The target is a DUF4168 domain-containing protein from Chlamydiia, possibly a single domain of it. The binding site is a largely helical surface where acidic side chains surround a few hydrophobic ones, and the binder is a nanobody. All structures and effects on binding are computed estimates, untested by experiment.

Target: MSDVGGVGGSQPEYSPEEIRGYKKDYEKGFDLFQRAFHAYNQPKVEEHKKEQLKKVMHEALNIMNETASIALKKDKLADEERLSNDYAAFVQNPTEENQKKVQSDLESLK

Starting nanobody: QVQLQESGGGLVQAGGSLRLSCAVSGITFSSYSMYWYRQAPGKQRELVAIIYSAGLIRYADSAKGRFTISRDNTKNTVYLQMDNLKPEDTAVYYCNARGDGAEYWGQGTQVTVSS

A model of the two together, with the target as the first chain:
Amino acid sequence: MSDVGGVGGSQPEYSPEEIRGYKKDYEKGFDLFQRAFHAYNQPKVEEHKKEQLKKVMHEALNIMNETASIALKKDKLADEERLSNDYAAFVQNPTEENQKKVQSDLESLK
Amino acid sequence: QVQLQESGGGLVQAGGSLRLSCAVSGITFSSYSMYWYRQAPGKQRELVAIIYSAGLIRYADSAKGRFTISRDNTKNTVYLQMDNLKPEDTAVYYCNARGDGAEYWGQGTQVTVSS
């Protein structure tokens, strides 16, 4: 876990308030990602809307990735990294197989 | 290379206001989340506010209702508007940028609130 207090410093201890705050931020990112992913995969979604939803998913995932090391237990960090990788694959090639991988990752992070 | 420069600190009477700025260069500013921290003498550095690159904002309890974080991506600048200042807000204020697996810190700006 990187030091939030400075370049090249030791790992700080987070207060319970700070940890709760980062968990809430992670949860907001997760909810936003999940809703945008669902909307993206609805039938007959226009291409410009799909582009907007990809931007939303990317931004939500950035919040999740930025907060995961504070918000999640260590055994969930690999699951979160896998979601990031499967999302990248899905946006490059949105097959049903790649969609199912992202959905499975989301379920494992609930 | 990457530079974060805080400004806007100074001496102000209790109840007054200050606006801090942090000008950022050497990164794609819009893709970075911006944080304000403060450190008072003899205390640990503490989070004041976050504005994530995605636009989500969060404040520490001590800042809620008095401070406002904002950003202007056309000027590569993050701001902290501090209203109704109290002597307890006296600290060095630091901006911090996180993104692309990297983290950068400014040098800090002193805020002193007199009673």
């Amino acid at each position: 876990m990187s030091d939030v207090g400075g370049v090249g410093g030791s790992q700080p201890e987070y207060s319970p308030e700070e940890i709760r705050g980062y968990k809430k931020d992670y949860e907001k990112g997760f909810d936003l990602f999940q809703r945008a992913f669902h909307a993206y995969n609805q039938p007959k979604v226009e291409e410009h809307k799909k582009e907007q939803l990809k931007k939303v998913m990317h931004e939500a995932l950035n919040i999740m990735n930025e907060t995961a090391s504070i918000a999640l237990k260590k055994d969930k960090l690999a699951d979160e990294e896998r979601l990031s990788n499967d999302y990248a694959a899905f946006v490059q090639n949105p097959t049903e197989e790649n969609q199912k991988k992202v959905q499975s990752d989301l379920e494992s992070l609930k | 290379q990457v530079q974060l420069q805080e400004s806007g600190g100074g001496l102000v009477q209790a109840g007054g206001s200050l606006r801090l700025s942090c000008a950022v260069s050497g990164i794609t500013f819009s893709s970075y989340s911006m944080y304000w921290y403060r450190q008072a003498p003899g205390k640990q550095r503490e989070l004041v506010a976050i504005i994530y690159s995605a636009g989500l904002i969060r404040y520490a309890d001590s800042a809620k209702g008095r401070f406002t974080i904002s950003r202007d991506n056309t000027k590569n600048t993050v701001y902290l508007q501090m209203d109704n200042l109290k002597p307890e807000d006296t600290a060095v204020y630091y901006c911090n940028a996180r993104g692309d697996g990297a983290e950068y810190w400014g040098q800090g700006t002193q805020v002193t609130v007199s009673s």

Numbering is sequential along each chain, rather than by an antibody scheme. Each step modifies the template, the best design so far.

The first step, Y52F, alters the binder's CDR2, where Tyr52 hydrogen-bonds to target Asp25 and lies against Ile63, Glu66 and Thr67. Our model suggests that Y52F severely hinders recognition, and no reliable complex emerges. Phenylalanine keeps the ring but lacks the hydroxyl, so the bond to Asp25 is probably central.

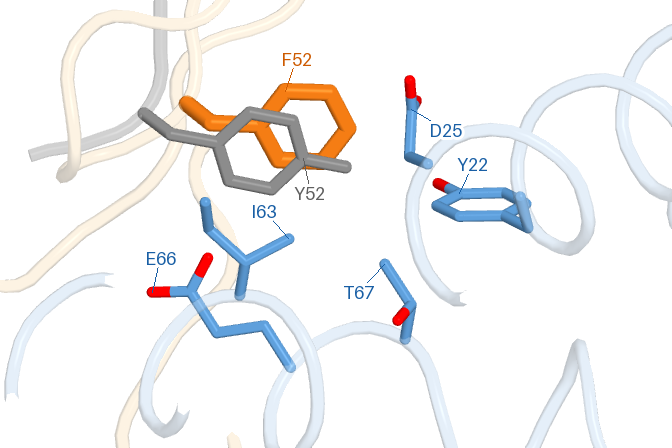
Y52F (old side chain gray, new orange) beside target Asp25, Ile63, Glu66 and Thr67 (blue). Here and below, any dashes link polar atoms that lie close in one sampled model; some don't hold up in repeat predictions, and the text doesn't count them.

S30N+S31K+G99Y changes CDR1 and CDR3 residues that have no lasting hold on the target. With these changes, the predicted association deteriorates. The new side chains find no stable partners and the binder shifts, but the contacts do not explain the loss.

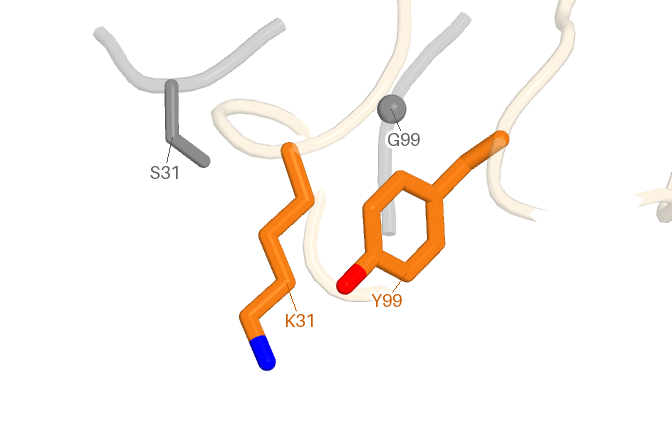
S31K and G99Y, with no target residue near enough to draw.

Y52R+N96Y+R98N replaces Tyr52 along with CDR3's Asn96, which has no regular partner, and Arg98, which grazes target Val4, Tyr22 and Glu66. Following these changes, the target is expected to be bound far worse, with no dependable binding mode. Arginine could in principle pair with Asp25, but may fit poorly in the ring's place; the other changes may also contribute.

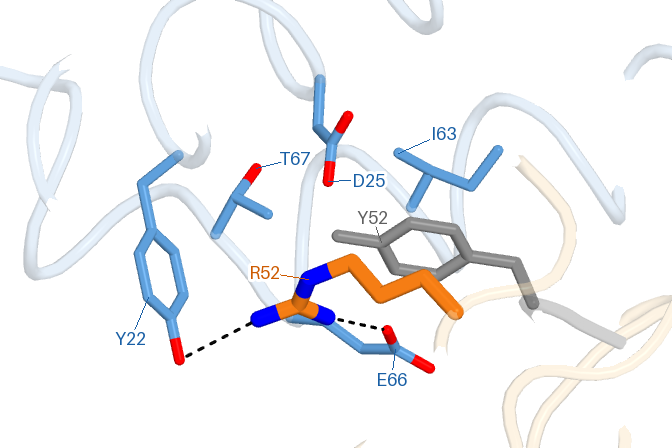
Y52R among target Tyr22, Asp25, Ile63, Glu66 and Thr67.

L56D+R58N+R98F again replaces Arg98, together with two CDR2 residues. Leu56 rests on target Asp25, Lys28 and Ile63, while Arg58 forms a salt bridge with Asp25 and a hydrogen bond to the Gly21 backbone. The mutant should bind far less avidly than the template, and the model cannot place it convincingly. Removing positive charge and adding a carboxylate near Asp25 is a likely cause.

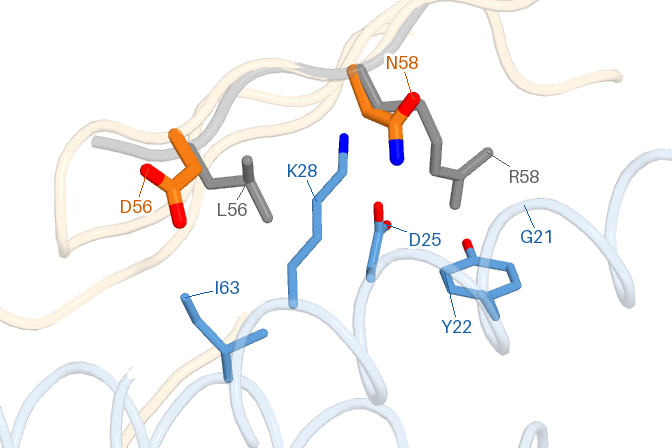
L56D and R58N overlaid on the template's pose, near target Gly21, Asp25, Lys28 and Ile63.

S33G removes a CDR1 side chain that hydrogen-bonds to target Glu66. If it is applied, predicted binding drops sharply, and the docking becomes uncertain. The lost hydroxyl may be responsible, as may glycine's greater backbone freedom.

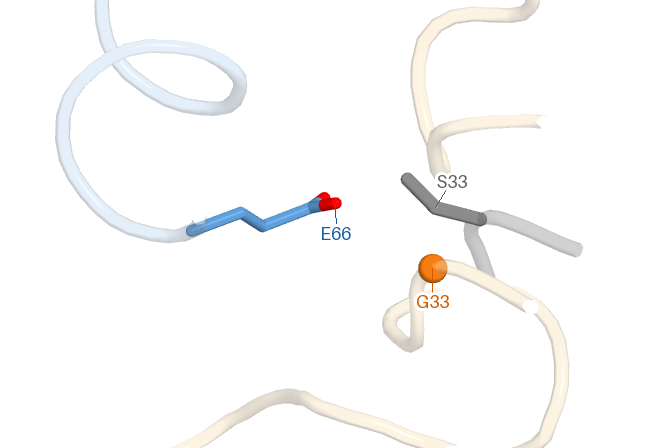
S33G beside target Glu66.

E103T changes a CDR3 residue that brushes target Val4, Gly6 and Val7. Our model suggests that recognition is essentially unaffected, and the template stays. Thr103 has no consistent partner, though framework Leu47 now meets target Glu18. The glutamate's light contacts apparently contribute little here.

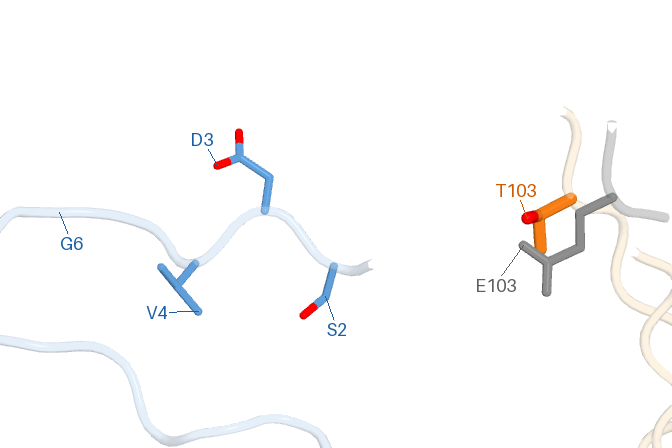
E103T near target Ser2, Asp3, Val4 and Gly6.

S30N+A54S+L56F alters the unengaged Ser30, Leu56 and CDR2's Ala54, which sits against target Glu59 and Ile63. With this combination, the modeled association deteriorates greatly, leaving no trustworthy complex. A polar serine or a rigid ring might fit badly beside Ile63, but neither is tested alone.

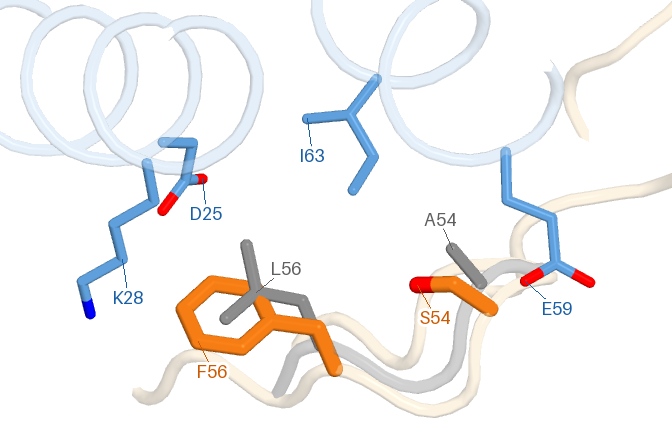
A54S and L56F overlaid on the template's pose, near target Asp25, Lys28, Glu59 and Ile63.

R98K+G99Q+D100R rewrites a stretch of CDR3 in which only Arg98 reaches the target, and only lightly. Following these changes, the target is predicted to be bound better, and this variant becomes the template. The binder shifts, bringing Leu47 against target Glu18. Lys98 skims Tyr14 and Glu66, Arg100 skims Asn65, Glu81 and Ser84, and Gln99 stays free. Exchanging a negative charge for a positive one plausibly suits this acidic surface, although the changes share the credit.

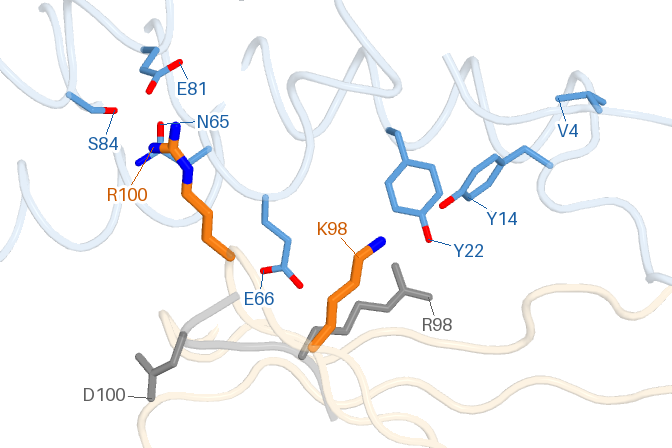
R98K and D100R with target Tyr14, Asn65, Glu66, Glu81 and Ser84.

Y35I+L56Y+G101Q replaces CDR1's Tyr35, which lies against target Tyr22 and hydrogen-bonds to Glu66, along with Leu56, still on Asp25, Lys28 and Ile63, and the unengaged Gly101. The mutant should bind more avidly than the template, and is carried forward. Tyr56 keeps contact with Ile63 and hydrogen-bonds to Lys28, Ile35 only grazes Tyr22, and Gln101 has no partner. As the binder moves, Leu47 leaves Glu18 and Ala54 leaves Ile63. Framework Tyr37 now touches Glu18 and hydrogen-bonds to Tyr22, while Arg45 forms a salt bridge with Glu18. This new seating may outweigh the bond that Tyr35 provided.

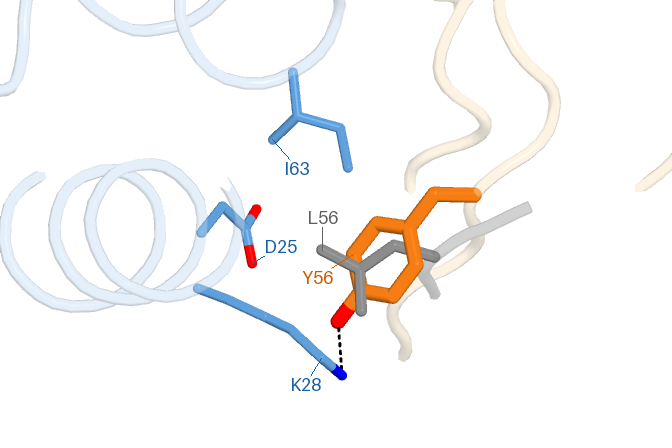
L56Y beside target Asp25, Lys28 and Ile63.

A102V enlarges a CDR3 residue in marginal contact with target Val7. If it is applied, computed binding goes up, giving a new template. Val102 itself makes no lasting contact, but the binder's Arg100 gives up target Leu77 and Glu80 and bonds through its backbone to Glu66, while Gln101 settles on Ser69. Leu47 parts from target Tyr22. The effect seems indirect: a β-branched side chain may favor a loop shape that fits the helix.

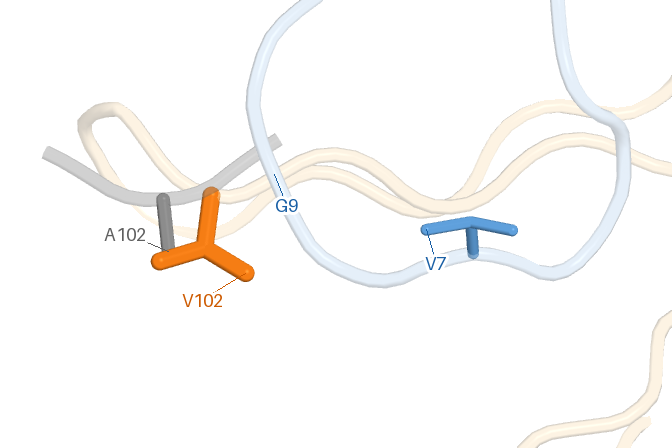
A102V near target Val7 and Gly9.

Y56D+R58K+V102Y replaces Tyr56, which rests on target Lys28 and Ile63, Arg58, which spans Gly21 and Asp25, and the unengaged Val102. Our model suggests that these changes strongly hinder recognition. Lys58 retains the salt bridge but loses Gly21, Asp56 approaches the like-charged Glu59, and Tyr102 stays free. The binder shifts and gains hydrogen bonds to target Asn65, Glu66 and Ser69, while losing others to Asn62 and Glu66. Repulsion at position 56 probably contributes, consistent with the earlier aspartate there.

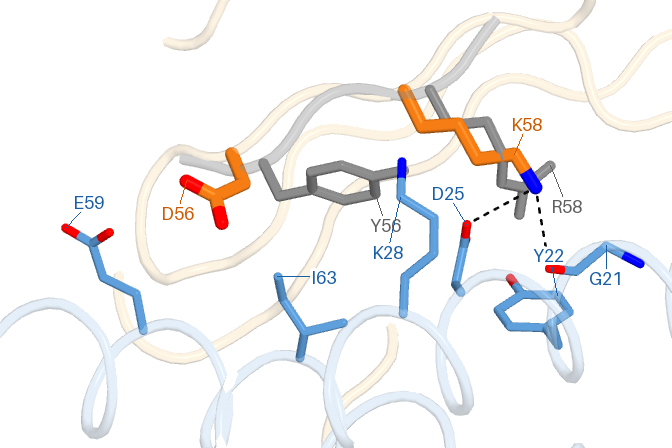
Y56D and R58K among target Gly21, Asp25, Lys28, Glu59 and Ile63.

K98R restores the original arginine where Lys98 now hydrogen-bonds to the target's Glu66 backbone. With K98R, the modeled association deteriorates. Arg98 keeps that bond, and both it and Leu47 gain contact with target Tyr22. The contacts do not account for the decline, but lysine is preferred in this template.

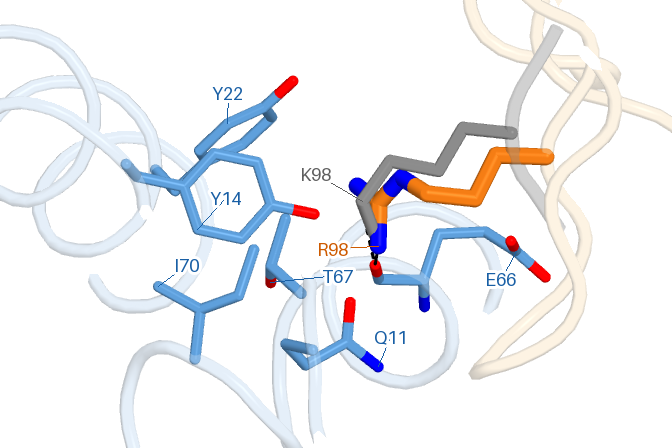
K98R near target Tyr14, Tyr22, Glu66 and Thr67.

Y52Q+R58S+V102T replaces Val102 along with Tyr52 and Arg58, which both grip target Asp25. Following these changes, the target is expected to be bound far worse than by the template, and no credible complex forms. Glutamine and serine can donate hydrogen bonds, but probably cannot substitute for the ring and the charge.

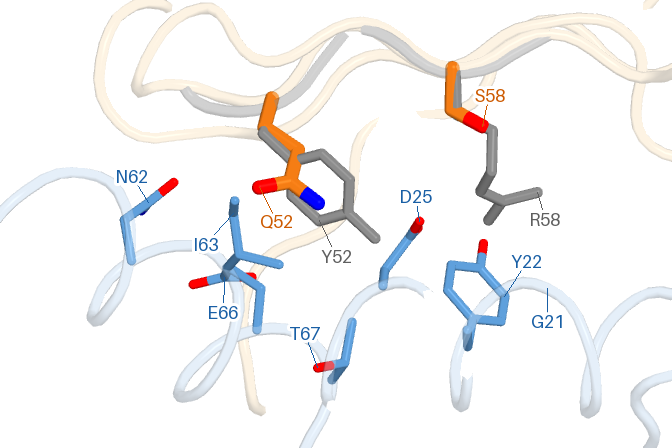
Y52Q and R58S overlaid on the template's pose, near target Gly21, Asp25, Ile63 and Glu66.

Y52W+S53L+R58S changes the same pair and CDR2's Ser53, which hydrogen-bonds to target Asn62. The mutant should bind far less avidly, and its placement is unresolved. Tryptophan is aromatic but lacks tyrosine's hydroxyl, and the likely loss of bonds to both Asp25 and Asn62 could explain the result.

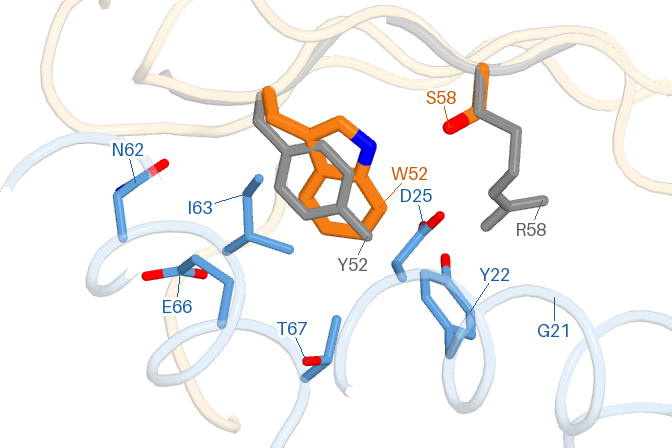
Y52W and R58S overlaid on the template's pose, near target Asp25, Asn62, Ile63 and Glu66.

Y104W enlarges a CDR3 residue with no regular target partner. If it is applied, predicted binding stays about flat, and the template is retained. Trp104 reaches target Gly6, but this glycine-rich stretch is probably too flexible to offer much support.

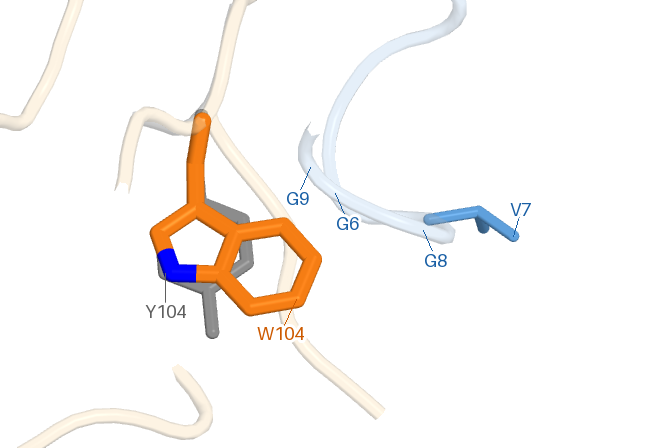
Y104W beside target Gly6, Val7, Gly8 and Gly9.

S53N+A54L+R100E changes Ser53 and Ala54, both hydrogen-bonded to target Asn62, and Arg100, which lies on Asn65 and bonds through its backbone to Glu66. Our model suggests that the combination hinders recognition. Asn53 keeps its bond, while Leu54 touches Glu59 and Asn62 without alanine's backbone bond. Glu100 keeps its backbone bond but brings a negative charge close to Glu66. The binder's Tyr37 also loses its bond to Tyr22, and Tyr52 leaves Ile63. Repulsion and crowding may both be involved.

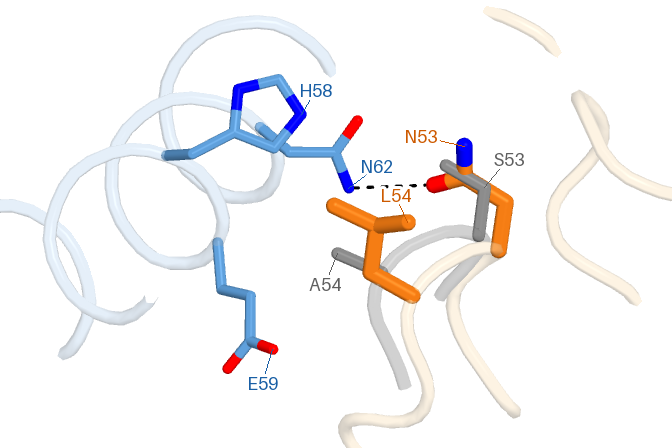
S53N and A54L beside target His58, Glu59 and Asn62.

The best design carries Y35I+L56Y+R98K+G99Q+D100R+G101Q+A102V. It is predicted to bind far better than the starting nanobody, with a confidently modeled interface.

Final nanobody: QVQLQESGGGLVQAGGSLRLSCAVSGITFSSYSMIWYRQAPGKQRELVAIIYSAGYIRYADSAKGRFTISRDNTKNTVYLQMDNLKPEDTAVYYCNAKQRQVEYWGQGTQVTVSS

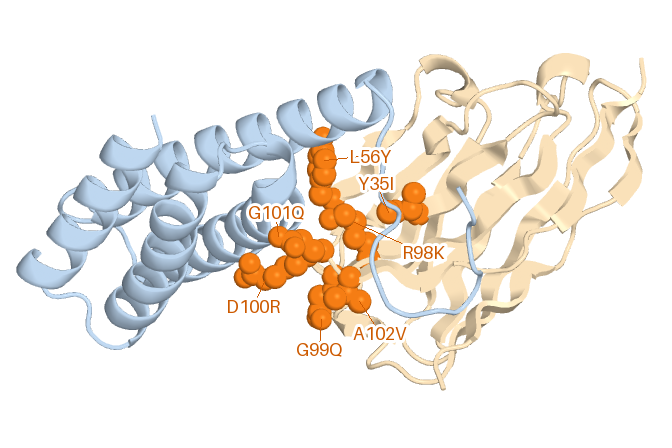
The final complex, with the target pale blue, the binder pale orange and the changed side chains as orange spheres.

The predictions favor a binder anchored by CDR2. Position 52 calls for tyrosine, whose hydroxyl reaches target Asp25 while its ring covers Ile63, Glu66 and Thr67. Arg58 adds a positive charge at Asp25, the small Ser53 and Ala54 fit against Asn62, and Tyr56 covers Lys28 and Ile63. In the framework, Tyr37 offers a hydroxyl to target Tyr22 and Arg45 a counter-charge to Glu18. In CDR3, the models favor lysine at 98 and arginine at 100 near target Glu66, with valine at 102 probably shaping the loop, while Gln101 meets Ser69 and Glu103 meets Tyr14. They argue against replacing Tyr52, reducing Ser33 to glycine or, on the evidence of combined changes, shortening Arg58 or placing acidic side chains at 56 or 100.